# Changing a minibinder against a Bacillus cereus type VII secretion effector

The starting design was an 89-residue minibinder made of two helices joined by a loop. It lay along a helical stretch of its target, a TIGR04197 family type VII secretion effector from Bacillus cereus. All structures and outcomes here were predicted by computer, and none was checked by experiment.

Target sequence: MATSMKNVSNTNQITTNRSITKASRITLSVNAQAQKINQQMLDLTRKLCGNFQQAVDNIHSAAKEFERMDNELQKTFH

Starting design: SSFKESLEYLKELQKASEKHEKSLKKFLKILEELLKENPEEAKEIKKIIRESKKALANVESLNRIIKKQIKIVEELIKKEEEKEEEEEQ

The predicted pose of the binder on its target:
């Protein structure tokens, strides 16, 4: 259990082992760790979406500049 | 070329987003096991599962639109290269 949570996290948030003690200790610690990992997953999802939006904006700007240069070439030759 | 720089960034973003999708799928499997082993905490674990499923759906959608954007940029690069060839003639 703890090893699986550590692998999913890939953030080394937990240095515990899979040593399963008794339900009450495991339940409290695992729930807290699951909630923290969940928040990190949600934050990374948001960051990836934002990074994509920035990339789209940059591409849009570059496409406008390409269109402008194409229009200038047409004026020069005609 | 600005489009080639954008393409490289999109491919890096694709790799990161695909890795995150795999991590979310693994986390969901762990959460499902955790739910079975900890019935006393089922309500809280189910809430986390619902949030993670929404995040997974968002990442899956993101991966699809990243692929589409990559194709668009590849076509822009082709157009740029075609204009350069015409200017060389």
């Amino acid at each position: 259990m703890a090893t699986s949570m550590k692998n999913v996290s890939n953030t080394n948030q937990i240095t515990t082992n899979r040593s399963i003690t008794k339900a009450s200790r495991i339940t409290l610690s695992v729930n807290a760790q699951a909630q923290k990992i969940n928040q990190q997953m949600l934050d990374l999802t948001r960051k990836l979406c934002g990074n994509f939006q920035q990339a789209v904006d940059n591409i849009h700007s570059a496409a406008k500049e390409f269109e402008r240069m194409d229009n200038e070439l047409q004026k020069t030759f005609h | 070329s600005s489009f080639k720089e954008s393409l490289e960034y999109l491919k890096e973003l694709q790799k990161a987003s695909e890795k995150h999708e795999k991590s979310l799928k693994k986390f969901l499997k762990i959460l499902e096991e955790l739910l079975k082993e900890n019935p006393e905490e089922a309500k809280e674990i189910k809430k986390i599962i619902r949030e993670s499923k929404k995040a997974l759906a968002n990442v899956e959608s993101l991966n699809r639109i990243i692929k589409k954007q990559i194709k668009i940029v590849e076509e822009l690069i082709k157009k740029e290269e075609e204009k350069e060839e015409e200017e060389e003639q």

The binder's loop sat by the target's Thr27 and Asn31, and its two ends lay near the target's Phe66. In between, the binder's His20 hydrogen-bonded to target Thr45, its Glu51 and Ser52 did the same with target Asn38, and side chains from both helices surrounded target Phe52.

Each mutant was made from the best design so far, called the template, and compared with it. Below, residues belong to the binder unless marked as the target's.

## Phenylalanine in place of Tyr9, alanine in place of Gln69

Tyr9 rested on target Ala55, while Gln69 lay across the target's Phe52, Val56 and Ile59. Compared with the template, the binder carrying both changes showed a predicted loss of affinity and was dropped. It could not be placed reliably on the target, so contacts offered no explanation, and neither change could be singled out.

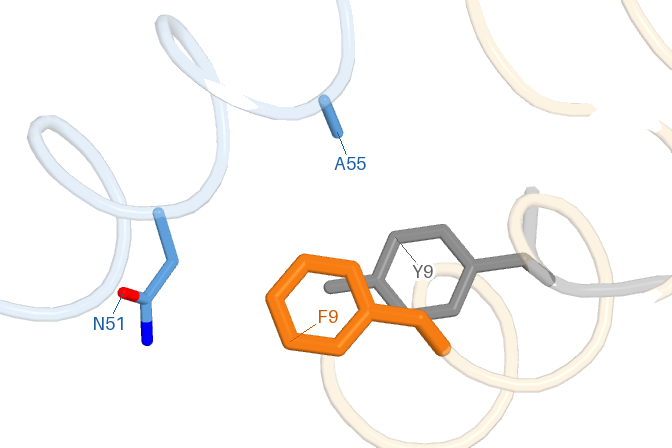
Phenylalanine in place of Tyr9 near target Asn51 and Ala55, with the old side chain gray, the new one orange and target residues blue. These views use one predicted model apiece and draw its polar contacts as dashes; the discussion ignores those that don't recur across predictions.

## Alanine in place of Ile48

Ile48, in the second helix, sat against the target's Ala34, Gln35 and Asn38. The alanine mutant was predicted to lose affinity and was set aside. Its position on the target was uncertain, but a lone methyl group was probably too small to fill the space isoleucine had occupied.

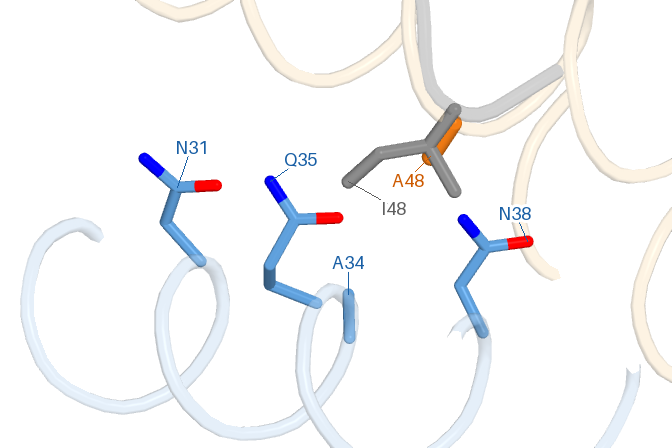
Alanine in place of Ile48, overlaid on the template's pose, with target Asn31, Ala34, Gln35 and Asn38.

## Isoleucine in place of Glu80

Glu80, late in the second helix, leaned on target Phe66. Isoleucine made for an essentially unchanged binder in the prediction, so the template stayed. The new residue found no lasting contact, and Phe3 also lost touch with target Phe66, suggesting that these contacts with the ring contributed little.

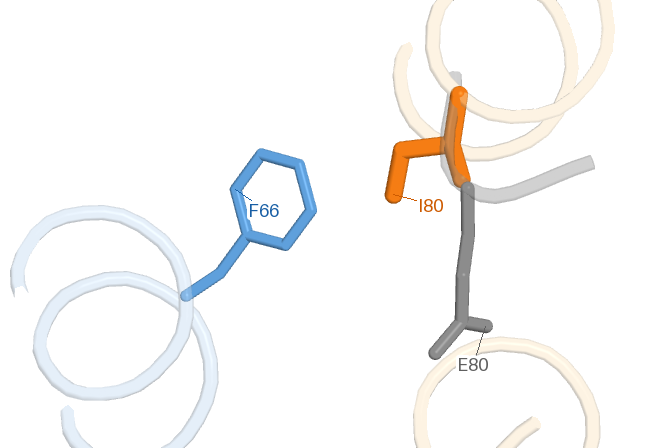
Isoleucine in place of Glu80, with target Phe66.

## Proline in place of Ser17, methionine in place of Ile30

In the first helix, Ser17 only grazed target Leu48, and Ile30 had no regular partner on the target. Relative to the template, this mutant showed a computed loss of affinity and was discarded. No dependable binding arrangement emerged. Proline lacks the backbone hydrogen that a helix uses for bonding, which made it the likelier cause, though it was not tried alone.

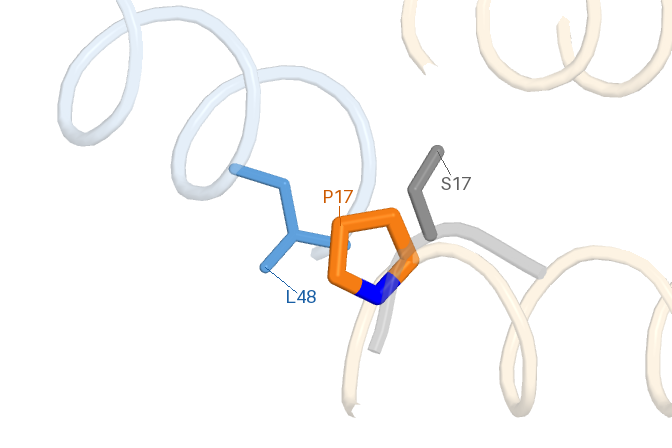
Proline in place of Ser17, with target Leu48.

## Methionine in place of Ile48

The template still had the branched Ile48 against the target's Ala34, Gln35 and Asn38. The methionine mutant gained a great deal of predicted affinity and became the template.

Met48 touched the same residues. Elsewhere, His20 settled against target Thr45, Ser23 against target Met41 and Glu51 against target Leu42, while Phe3 left target Phe66. Taken with the alanine result, this suggested that the site favored a long, flexible side chain, which may have let both helices seat more closely.

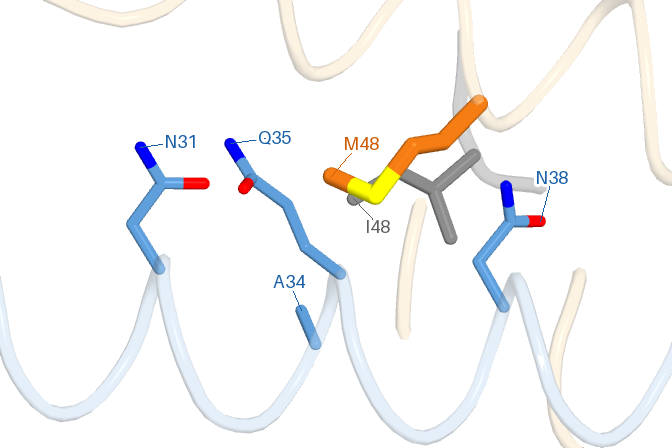
Methionine in place of Ile48, with target Asn31, Ala34, Gln35 and Asn38.

## Tyrosine in place of Leu13, methionine in place of Phe27, phenylalanine in place of Leu31, arginine in place of Glu41

Leu13 touched the target's Leu48, Asn51 and Phe52, and Phe27 covered the target's Ile37, Asn38 and Met41. Leu31 brushed target Ala34, while Glu41 in the loop met target Thr27 and hydrogen-bonded to target Asn31. Together, the changes made for a far worse predicted binder and were not kept. The mutant had no trustworthy placement. Reshaping so much of the binding face may have spoiled the fit.

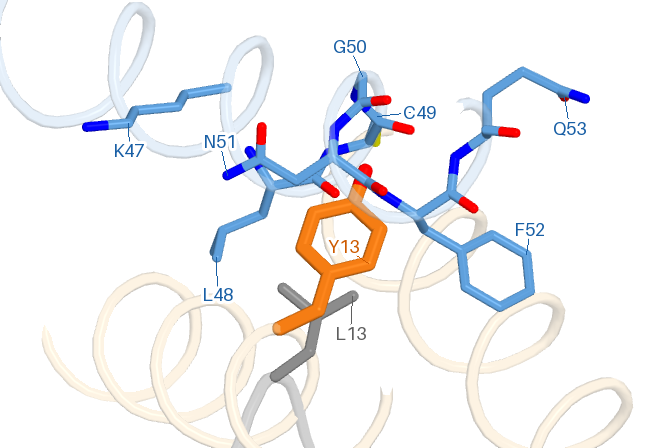
Tyrosine in place of Leu13, overlaid on the template's pose, with target residues Lys47 through Gln53.

## Threonine in place of Ser52 and Asn58, alanine in place of Lys67, arginine in place of Lys83

Along the second helix, Ser52 hydrogen-bonded to target Asn38, Asn58 skimmed target Thr45, Lys67 had no stable target contact, and Lys83 formed a salt bridge with target Asp70. Compared with the template, the mutant showed a gain in predicted affinity, and all four changes were carried forward.

Thr52 kept the hydrogen bond, Thr58 rested on target Thr45, and Ala67 stayed out of the interface. Arg83 lay against target Phe66 without the salt bridge. Threonine offers a methyl group as well as a hydroxyl and may have improved the packing, while alanine generally favors helices. The credit could not be divided.

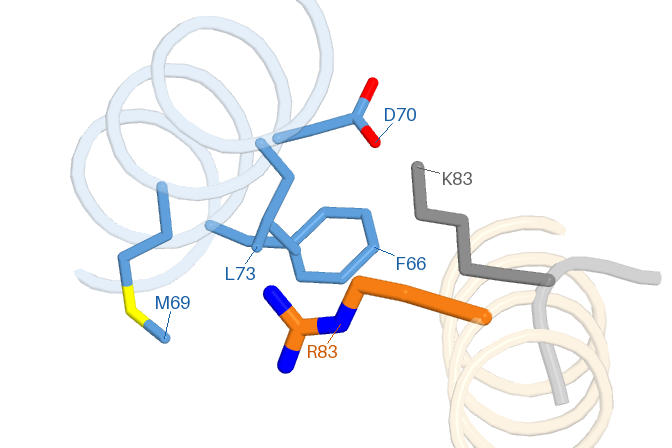
Arginine in place of Lys83, with target Phe66, Met69, Asp70 and Leu73.

## Proline in place of Leu62, leucine in place of Ile65

Midway along the second helix, Leu62 nestled among the target's Leu48, Cys49 and Phe52, and Ile65 touched the same ring. This mutant lost a large amount of predicted affinity and was rejected. Both new residues reached target Phe52, but Pro62 missed the target's Leu48 and Cys49. Proline probably did the harm, removing hydrophobic packing and straining the helix, although its effect was not isolated.

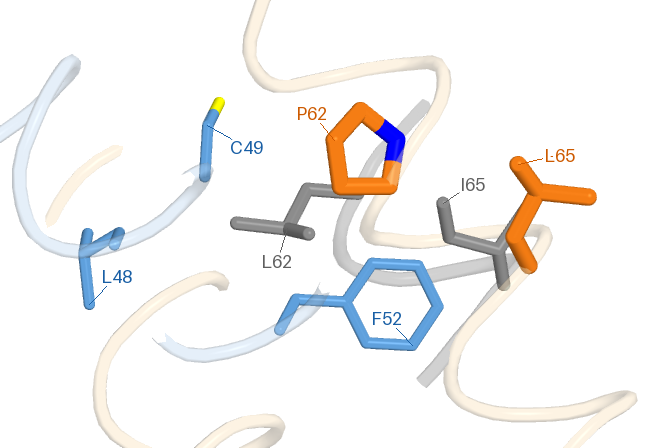
Proline in place of Leu62 and leucine in place of Ile65, with target Leu48, Cys49 and Phe52.

## Alanine in place of Leu13, tyrosine in place of Leu24

In the first helix, Leu13 lay against the target's Asn51 and Phe52, and Leu24 against target Met41. The pair of changes made for a much worse binder in the prediction, and the template stood. The new contacts could not be read with confidence. Alanine may have left a gap, tyrosine may have crowded target Met41, or both.

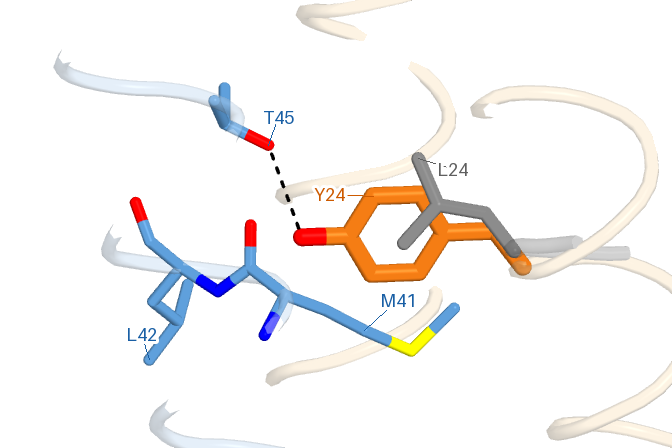
Tyrosine in place of Leu24, with target Met41, Leu42 and Thr45.

## Aspartate in place of Glu51

Glu51, in the second helix, hydrogen-bonded to target Asn38 and touched target Leu42. Next to the template, the binder carrying aspartate showed no real change in predicted affinity and was not adopted. The shorter side chain still met target Leu42 but lost the hydrogen bond, which therefore seemed dispensable.

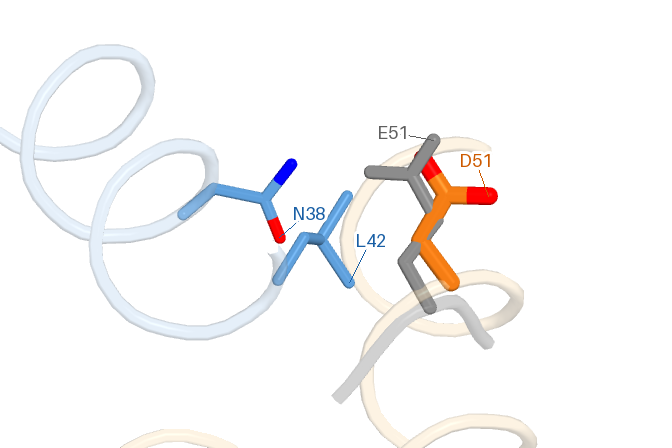
Aspartate in place of Glu51, with target Asn38 and Leu42.

## Glutamine in place of Glu51, asparagine in place of Ile65

Glu51 spanned the target's Asn38 and Leu42, while Ile65 bordered target Phe52. This mutant gained predicted affinity and became the template. Gln51 kept both the hydrogen bond and the packing, and Asn65 still touched target Phe52, so the contacts did not explain the gain. Either removing a charge at 51 or adding polarity at 65 might have helped.

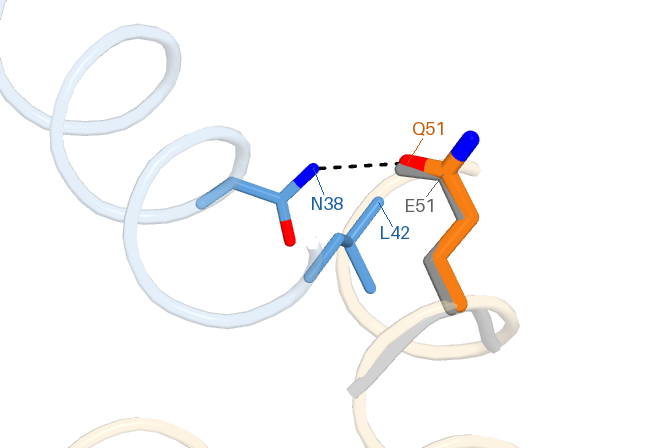
Glutamine in place of Glu51, with target Asn38 and Leu42.

## Glycine in place of Glu40, glutamate in place of Gln51, alanine in place of Gln69, lysine in place of Arg83

Glu40 had no persistent target contact, Gln51 met the target's Asn38 and Leu42, and Gln69 crossed the target's Phe52, Val56 and Ile59. In this template, Arg83 formed a salt bridge with target Asp70. The changes made for a binder of about equal predicted affinity and were not retained.

Glu51 and Lys83 preserved their predecessors' contacts. Ala69 reached only target Phe52, and Leu76 lost a contact with target Ala63. A long side chain at 69 thus appeared optional, unless the other changes compensated.

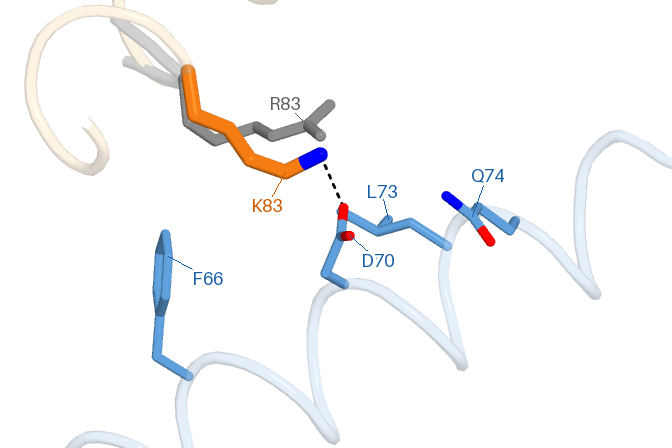
Lysine in place of Arg83, with target Phe66, Asp70, Leu73 and Gln74.

## Tyrosine in place of Phe3, glycine in place of Glu41, arginine in place of Lys79, leucine in place of Glu80

Phe3, early in the first helix, covered the target's Ala62, Ala63 and Phe66. Glu41 engaged the target's Thr27 and Asn31, and Glu80 rested on target Phe66, which Lys79 just reached. Compared with the template, the mutant showed a modelled loss of affinity and was dropped.

Tyr3 made only glancing contacts, and the other new residues held none. Leu10 also left target Ile59, and Leu76 left target Ala63. Tyrosine's hydroxyl may have suited the nonpolar patch poorly, though losing the loop's hydrogen bond could also have mattered.

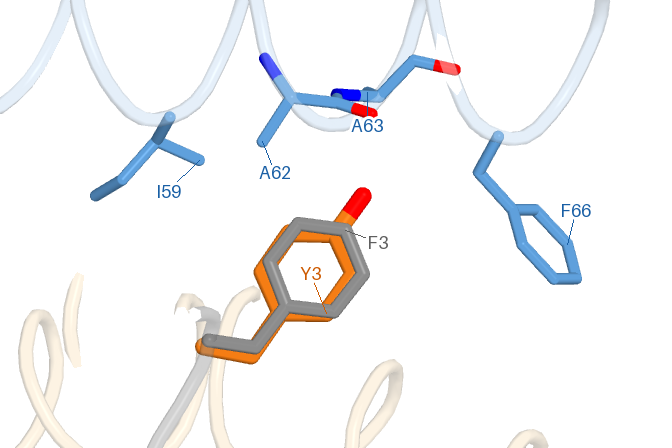
Tyrosine in place of Phe3, with target Ile59, Ala62, Ala63 and Phe66.

## Methionine in place of Phe3, valine in place of Leu31

Phe3 lay over the target's Ala62, Ala63 and Phe66, and Leu31 lightly touched target Ala34. The mutant lost computed affinity and was set aside. Met3 met target Ile59 instead, and Val31 made no consistent contact. Gln69 parted from target Ile59, and Leu76 from target Ala63. A flat ring probably covered the small alanines better than methionine could, but valine may have shared the blame.

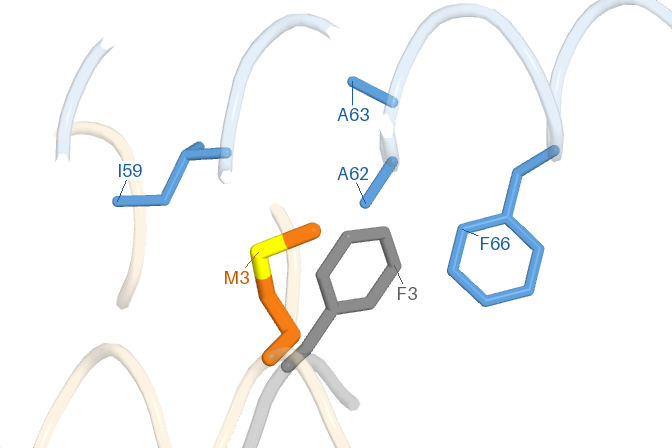
Methionine in place of Phe3, with target Ile59, Ala62, Ala63 and Phe66.

## Alanine in place of Ser17

Ser17 sat just within reach of target Leu48. Alanine made for a binder predicted to be much the same, and serine stayed. Ala17 touched that leucine just as faintly, so the hydroxyl seemed unimportant. This fitted the idea that proline here had disturbed the backbone.

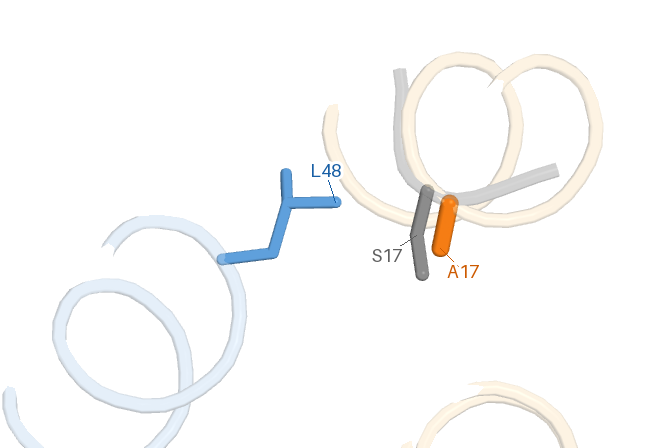
Alanine in place of Ser17, with target Leu48.

## Asparagine in place of Glu84

Glu84, near the end of the second helix, had no lasting contact with the target. The asparagine mutant roughly kept its predicted affinity and was not taken forward. Asn84 also stayed clear, which probably explained why losing the charge mattered little.

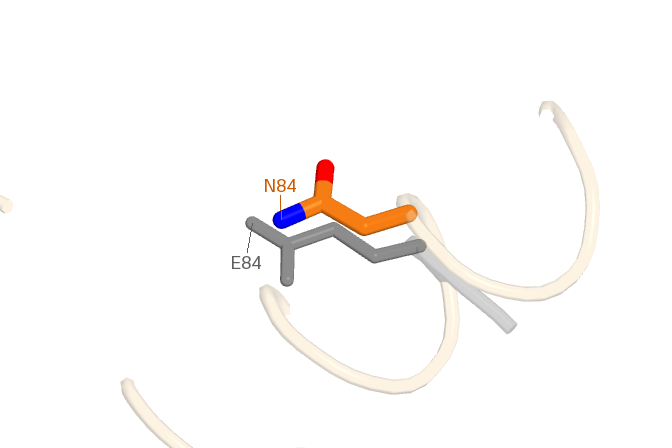
Asparagine in place of Glu84, with no target residue near enough to draw.

## Glycine in place of Glu40

Glu40 sat in the loop without a regular target partner. Relative to the template, the binder carrying glycine showed essentially no change in computed affinity, and the template was kept. Gly40 found no partner either, and the loop apparently tolerated a more flexible residue here.

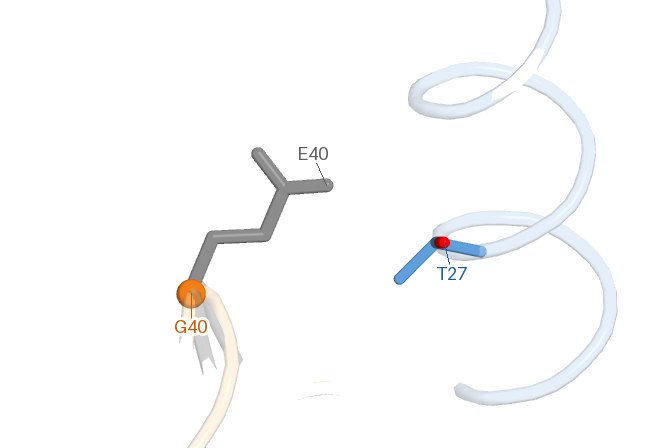
Glycine in place of Glu40, with target Thr27.

## Tyrosine in place of Glu44 and Arg83, methionine in place of Gln51, valine in place of Ile66

In the second helix, Glu44 grazed the target's Asn31 and Gln35, and Gln51 met the target's Asn38 and Leu42. Ile66 touched target Phe52, and Arg83 paired with target Asp70. The mutant was predicted to lose affinity and was discarded.

Tyr44 held no contact, while Val66 still reached target Phe52. Met51 kept target Leu42 without the hydrogen bond, and Tyr83 traded the salt bridge for the target's Phe66 and Leu73. Earlier mutants had tolerated losing each polar link separately, so no single cause stood out.

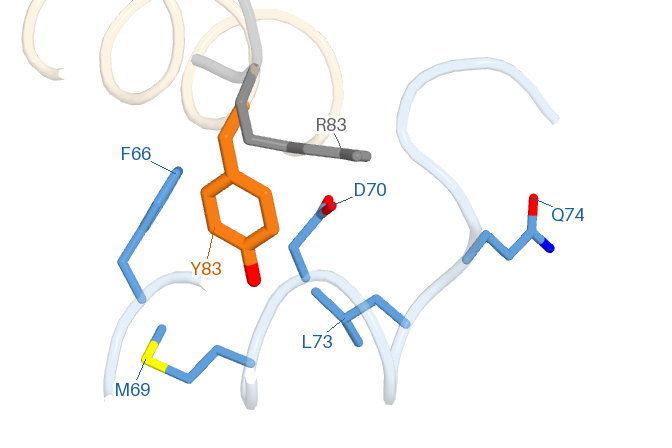
Tyrosine in place of Arg83, with target Phe66, Met69, Asp70, Leu73 and Gln74.

## Tyrosine in place of Phe3, phenylalanine in place of Leu31, arginine in place of Gln51, histidine in place of Arg83

Phe3 covered the target's Ala62, Ala63 and Phe66, and Leu31 brushed target Ala34. Gln51 hydrogen-bonded to target Asn38, and Arg83 paired with target Asp70. These changes made for a far worse predicted binder and were rejected.

The binder shifted on the target. Phe31 reached the target's Ala34 and Met41, but Tyr3 only skimmed its patch, Arg51 kept just target Leu42, and His83 had no stable partner. Leu10, Ser23 and Phe27 lost the target's Ile59, Met41 and Asn38, respectively. Extra bulk at 3 or 31 may have pushed the first helix out of position.

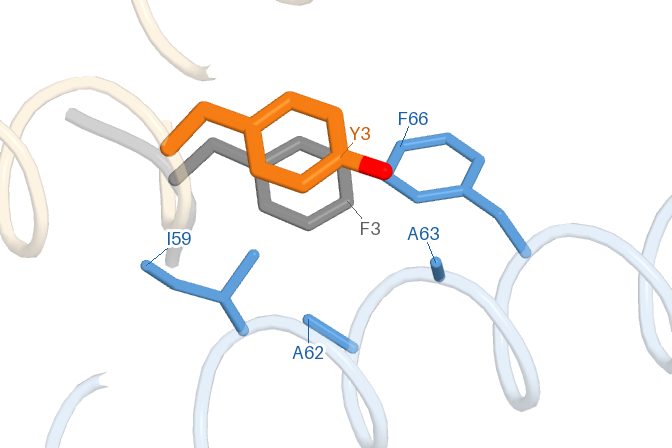
Tyrosine in place of Phe3, shown beside target Ile59, Ala62, Ala63 and Phe66.

## The final design and what the target favored

The best design was the template produced by adding Gln51 and Asn65, and it also carried Met48, Thr52, Thr58, Ala67 and Arg83. It was predicted to bind far better than the starting design, with a confidently modelled interface.

Final design: SSFKESLEYLKELQKASEKHEKSLKKFLKILEELLKENPEEAKEIKKMIRQTKKALATVESLNRNIAKQIKIVEELIKKEEEREEEEEQ

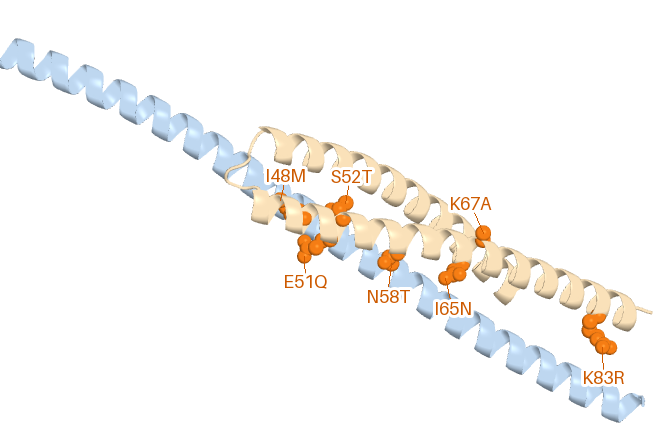
The final complex, with the target pale blue, the binder pale orange and side chains that differ from the start as orange spheres.

The predictions favored two unbroken helices presenting a long, mostly hydrophobic face. Leu10, Leu13, Leu62 and Ile66 gathered around target Phe52, Leu24 and Phe27 covered target Met41, and Phe3 lay over the target's Ala62 and Ala63. Polar side chains supplied hydrogen bonds, from His20 to target Thr45, Glu41 to target Asn31, and Gln51 and Thr52 to target Asn38.

The clearest predicted preference was at position 48, where methionine surpassed isoleucine and alanine fell short of it. Threonine at 52 and 58, neutral amides at 51 and 65, alanine at 67 and arginine at 83 were supported only in groups. Single changes at 40, 80 and 84 made little difference. The predictions argued against proline within either helix and against replacing Phe3 or Leu13, though each of those changes was tried only alongside others.